A minibinder for Corynebacterium 6-O-methylguanine DNA methyltransferase

This site on Corynebacterium 6-O-methylguanine DNA methyltransferase, a DNA repair protein, posed a problem of mixed chemistry. Loops rich in proline and glycine offered backbone groups and little side chain to grip, while nearby leucines lay among acidic residues. All structures and outcomes described here were predicted by computation, and none was checked by experiment.

Target sequence: MSEPEDVAQHVLNIAALIPPGNVSTYGEVGKAAGVGPRQVGSIMRQWGSRVSWWRVIKADGTSHDFDRAQAHWEAEGIPLRGKAVRMDLCGLDHKDLGNIAKQ

Starting binder: MKKILELIEKLTKEIKEEILPKLKEENKEKAKKIIKKIEKILKKVKEKGKATKEEVQELYHALTKLQIRLGIPGFEEKAPELAEEYLKFMKEN

The binder approached with its third helix, bearing positions 54 to 69, and its fourth, bearing positions 75 to 90. Each mutant was made from, and compared with, the working design, meaning the best so far. Below, three-letter names denote target residues unless assigned to the binder, and all changes were in the binder.

The first mutant changed phenylalanine 75 to lysine and glutamate 76 to aspartate. The phenylalanine had grazed the target's Gln103, and the glutamate had rested against it. Predicted binding was reduced. The lysine met Gln103, but the shorter aspartate lost contact, and hydrogen bonds along the third helix rearranged, so either change could have been responsible.

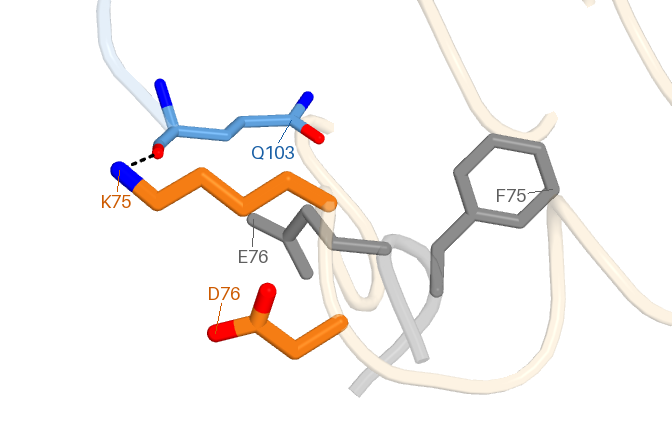
Phenylalanine 75 to lysine and glutamate 76 to aspartate near Gln103, with old side chains in gray overlaid on the new pose, new ones in orange and the target in blue. Here and below, any dashes link polar atoms that lie close in one sampled model; the text counts only contacts that most of the models share.

Next came histidine 61 to tyrosine and glutamate 76 to tyrosine. The histidine had touched Leu89 and Cys90 and hydrogen-bonded to Asn22 and the Leu89 backbone, while the glutamate lay against Gln103. Predicted binding improved, and this became the working design. In a shifted pose, binder Tyr61 bonded to the Gly21 backbone and covered Gly21, Pro79, Leu89 and Cys90, while binder Tyr76 stayed on Gln103. Broader aromatic packing may have outweighed several lost polar contacts, though neither change was isolated.

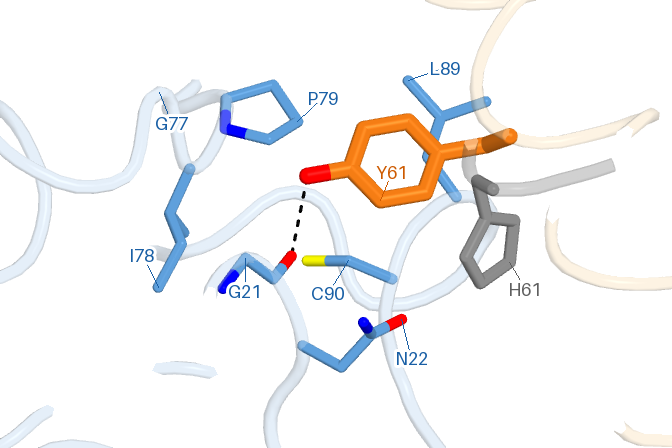
Histidine 61 to tyrosine among target Gly21, Asn22, Pro79, Leu89 and Cys90.

Lysine 65 to glutamate was paired with leucine 87 to phenylalanine. The lysine had bonded to the Leu89 backbone, and the leucine had leaned on target Glu76. Predicted affinity was much lower. The phenylalanine added contact with Pro20, but the glutamate found no lasting partner. A carboxylate cannot donate a hydrogen bond as lysine does, and nearby Asp96 may have repelled it.

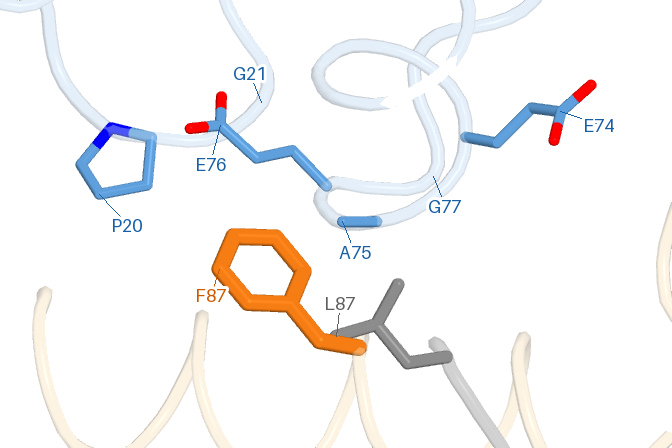
Leucine 87 to phenylalanine beside target Pro20 and Glu76.

Another mutant changed glutamine 67 to valine and isoleucine 68 to valine. The glutamine had skimmed Gln103, and the isoleucine had nestled against Leu92, Asp96 and Ile100. The calculation strongly disfavored the pair. Binder Val67 made no stable contact, and binder Val68 lost Leu92 while its backbone gained a bond to Asn99. Poorer filling of this hydrophobic patch was a plausible cause.

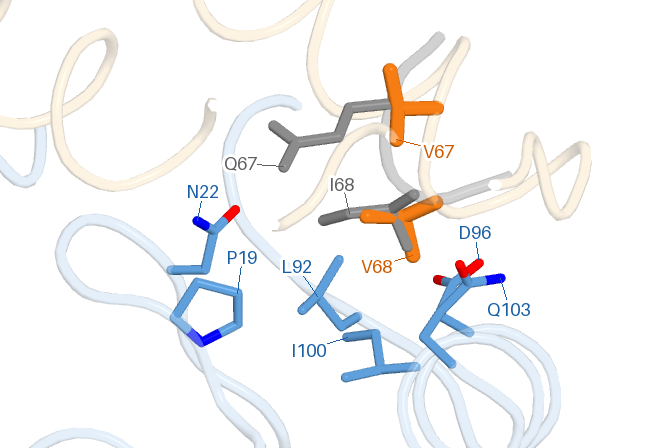
Glutamine 67 and isoleucine 68 to valine near target Leu92, Ile100 and Gln103.

Tyrosine 61 to phenylalanine came with threonine 64 to glutamine. The tyrosine had bonded to the Gly21 backbone, and the threonine had just reached Asn22. Predicted binding was essentially unchanged, and the working design stayed. The phenylalanine lost the bond but kept the packing, suggesting that the ring mattered more than the hydroxyl, although the glutamine's new bond to Asn22 could have compensated.

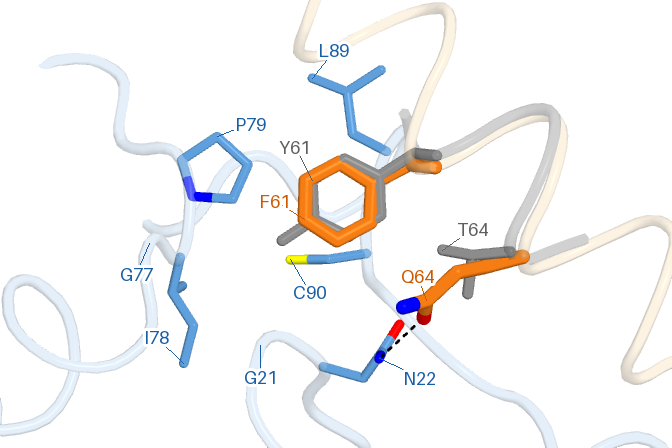
Tyrosine 61 to phenylalanine and threonine 64 to glutamine near target Gly21, Asn22 and Pro79.

Tyrosine 61 to glutamine was then combined with tyrosine 86 to glutamine. The former ring had spanned Gly21, Pro79, Leu89 and Cys90, and the latter had lain on Gly77, bonding to its backbone. Predicted binding was sharply reduced. Binder Gln61 kept the Gly21 bond but packed only against Cys90, and binder Gln86 merely brushed target Glu76. Polar groups apparently could not replace the rings' surface.

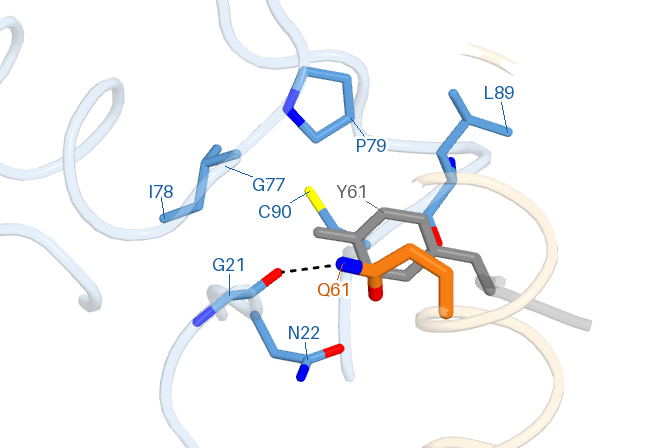
Tyrosine 61 to glutamine among target Gly21, Pro79, Leu89 and Cys90.

Isoleucine 68 to tyrosine and tyrosine 86 to serine altered the residues facing the Leu92 patch and Gly77, respectively. The mutant was far inferior by the score. The new tyrosine reached Pro19, Leu92 and Ile100, but the serine held nothing. Losing Gly77 probably hurt, though the bulkier position 68 may also have contributed.

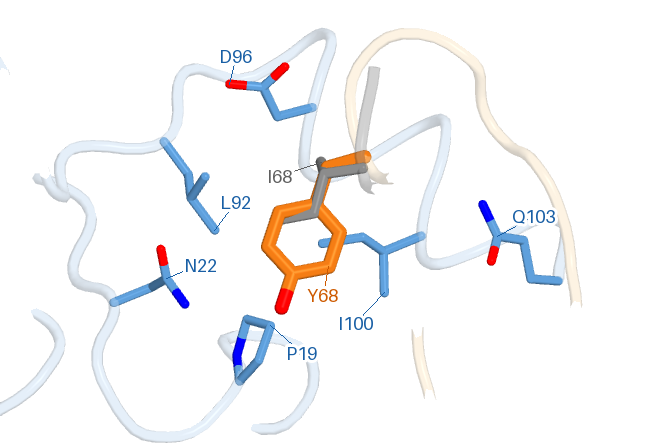
Isoleucine 68 to tyrosine beside target Pro19, Leu92 and Ile100.

Glutamate 54 to aspartate, at a position without a regular partner, accompanied tyrosine 86 to alanine, opposite Gly77. Predicted affinity was far lower. Neither new residue engaged the target. Because only position 86 lost contacts, this was the clearest suggestion that its tyrosine supported the interface.

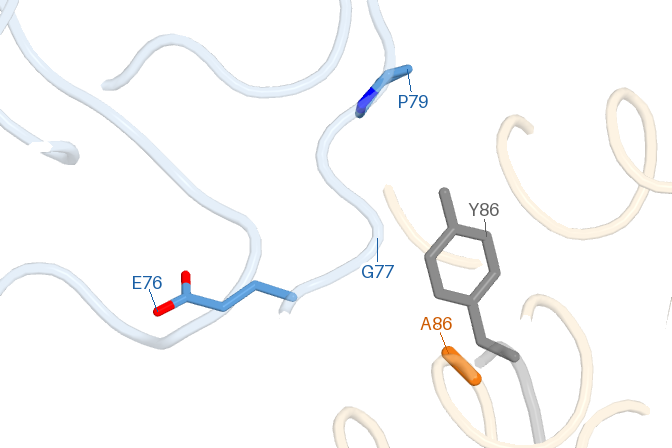
Tyrosine 86 to alanine near target Glu76, Gly77 and Pro79.

Glutamine 57 to methionine was tried with tyrosine 61 to phenylalanine. The glutamine had lightly touched Pro79 and Leu89, at the patch covered by the tyrosine. The calculation showed no clear preference, and neither change was kept. The methionine packed against both residues and binder Glu54 formed a salt bridge with Arg86, but the phenylalanine lost Gly21. Gains and losses may have cancelled.

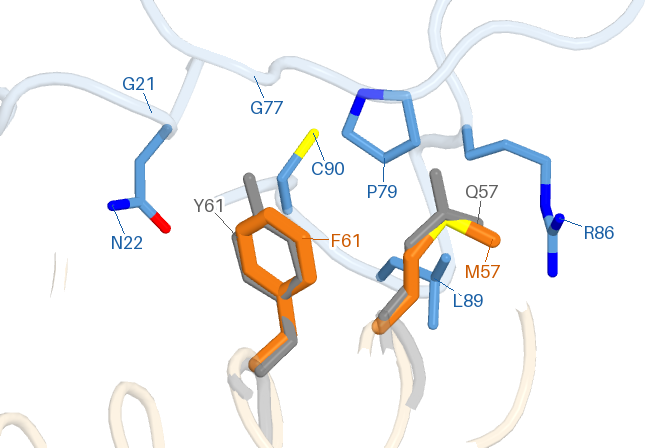
Glutamine 57 to methionine and tyrosine 61 to phenylalanine near target Gly21, Pro79 and Leu89.

The following mutant changed glutamine 57 to serine and arginine 69 to lysine. The glutamine had grazed Pro79 and Leu89, and the arginine had lain against Asp96 in a salt bridge. Predicted binding was greatly reduced. Yet the serine kept the light contacts and the lysine kept the bridge, losing only the packing. The contacts did not explain so large a drop.

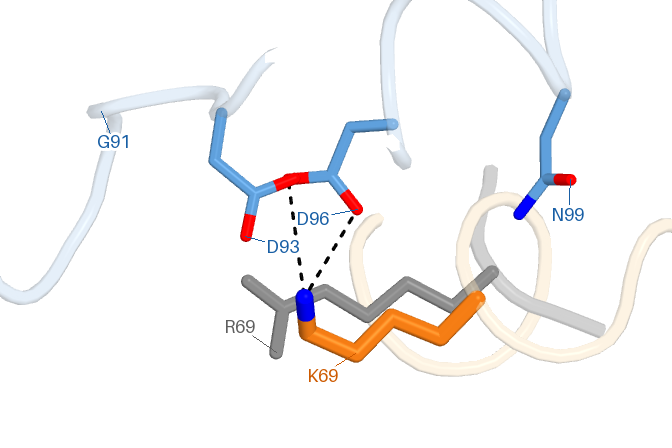
Arginine 69 to lysine near target Asp93, Asp96 and Asn99.

Glutamate 58 to methionine and leucine 87 to isoleucine replaced a faint contact with Leu89 and a firmer one with target Glu76. The calculation disfavored this mutant. Both contacts persisted, leaving the cause unclear, although isoleucine generally suits a helix less well than leucine.

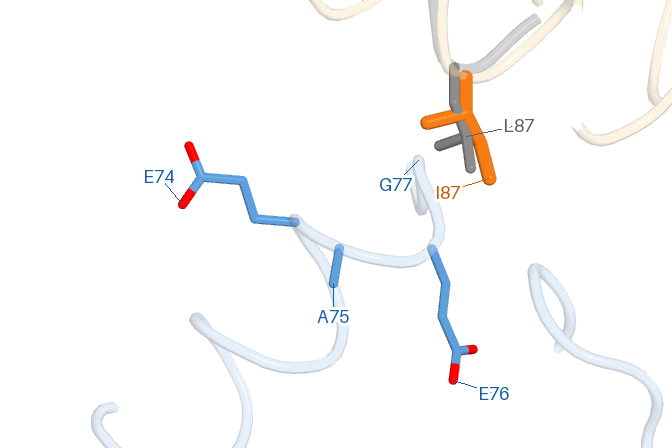
Leucine 87 to isoleucine beside target Glu76.

Tyrosine 76 to glutamine was joined by leucine 87 to lysine. The old residues had rested on target Gln103 and Glu76, respectively. Predicted affinity was lower. The glutamine scarcely reached Gln103, and the lysine met Glu76 without forming a salt bridge. Lost nonpolar surface at either position might account for the result.

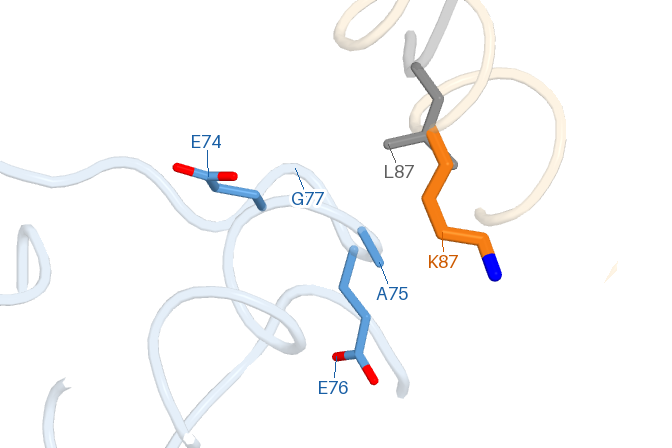
Leucine 87 to lysine beside target Glu76.

Lysine 65 to tryptophan came with glycine 71 to tyrosine, in a binder loop. The lysine had bonded to the Leu89 backbone, and the glycine had brushed Gln103. The pair was inferior by the score. The new tyrosine reached Asn99, Lys102 and Gln103, but the tryptophan found no hold. Binder Tyr61 also lost Pro79 and Leu89, and binder Tyr86 its Gly77 bond, so peripheral gains seemingly failed to offset central losses.

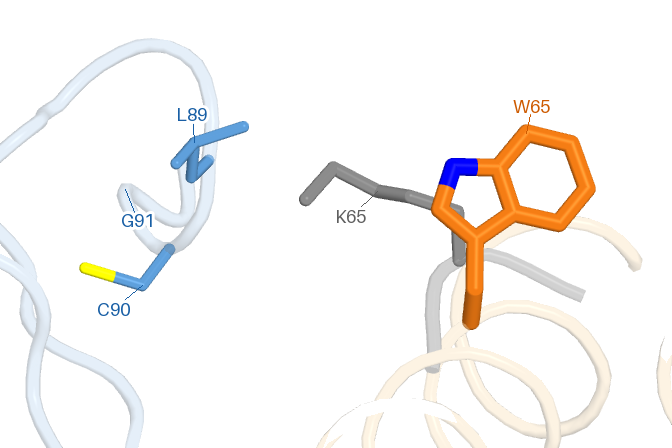
Lysine 65 to tryptophan near target Leu89, Cys90 and Gly91.

Threonine 64 to leucine and arginine 69 to lysine involved the residues grazing Asn22 and pairing with Asp96. Predicted affinity was about the same, and the working design stood. The leucine still only skimmed Asn22, while the lysine kept the salt bridge and added a backbone bond to Asn99. This tolerance cast suspicion on the serine at position 57 in the earlier pairing.

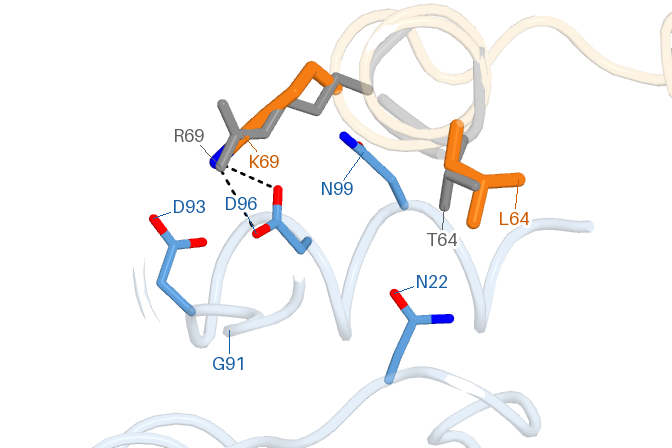
Threonine 64 to leucine and arginine 69 to lysine near target Asn22, Asp96 and Asn99.

Lysine 28 to arginine, in the second helix, accompanied alanine 83 to tyrosine, in the fourth. Neither old residue had a lasting target contact in the working design. The calculation favored the mutant, and both changes were carried forward. The arginine remained unengaged, whereas binder Tyr83 covered target Pro20, Gly21 and Glu76 and bonded to the Glu76 backbone. The ring plausibly bridged a gap between two target segments, although it was never tested alone.

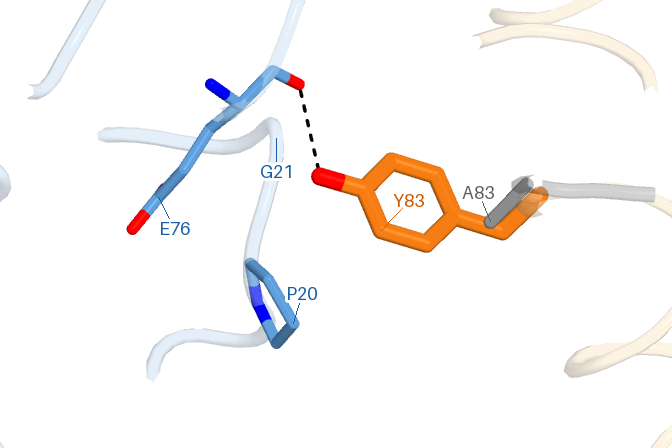
Alanine 83 to tyrosine beside target Pro20, Gly21 and Glu76.

Lysine 24 to serine, at a loop position without target contact, was paired with threonine 64 to phenylalanine, at the edge of Asn22. Predicted binding was about unchanged, and the mutant was set aside. The phenylalanine settled against Pro19 and Asn22, but this added contact brought no evident benefit.

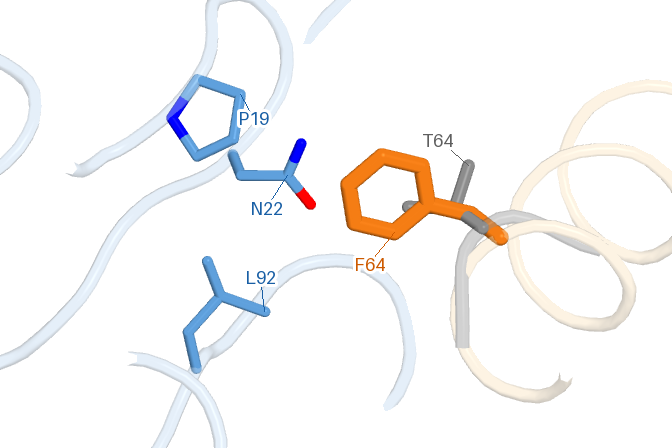
Threonine 64 to phenylalanine near target Pro19, Asn22 and Leu92.

Glutamine 67 to asparagine and tyrosine 76 to phenylalanine both faced Gln103, which the glutamine had brushed and the tyrosine had held by packing and a hydrogen bond. The mutant was roughly level by the score and was not adopted. The asparagine still brushed Gln103 and the phenylalanine kept the packing, suggesting that the hydroxyl was dispensable.

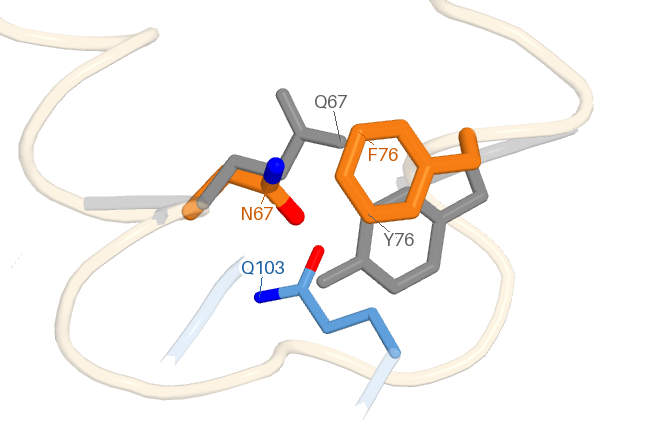
Glutamine 67 to asparagine and tyrosine 76 to phenylalanine beside target Gln103.

The best design overall combined lysine 28 to arginine with new tyrosines at positions 61, 76 and 83. Its predicted binding was greatly improved over the start, and its interface was modelled with confidence.

Final binder: MKKILELIEKLTKEIKEEILPKLKEENREKAKKIIKKIEKILKKVKEKGKATKEEVQELYYALTKLQIRLGIPGFYEKAPELYEEYLKFMKEN

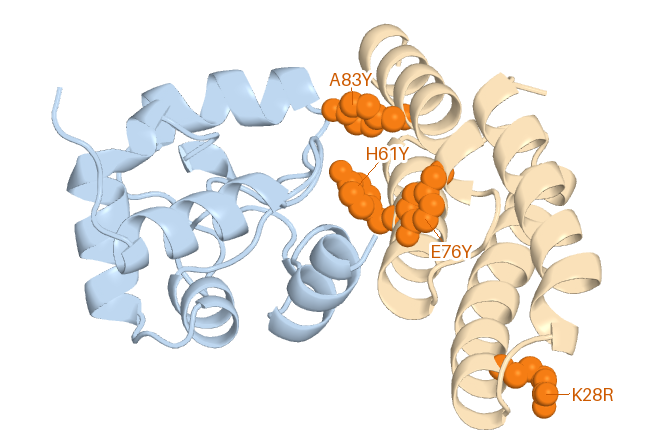
The final complex, with the target in pale blue, the binder in pale orange and side chains that differ from the start as orange spheres.

The predictions favored aromatic rings laid across the target's proline and glycine loops: binder Tyr61 between Gly21 and Leu89, binder Tyr83 between Pro20 and Glu76, and binder Tyr86 on Gly77. Another ring at binder position 76 suited Gln103, and phenylalanine appeared acceptable there and at 61. Around these, the calculation preferred keeping the binder's Lys65 as a donor to the target backbone, its Ile68 against the Ile100 patch, its Leu87 on target Glu76, and a positive charge at 69 facing Asp96. Position 57 accepted glutamine or methionine, and 64 tolerated varied side chains without gain. Since all changes came in pairs, these assignments remained inferences. The disfavored mutants argued against removing the rings at 61, 76 or 86, shortening 57, resizing 68, replacing leucine at 87, or putting an acid or bulky aromatic at 65.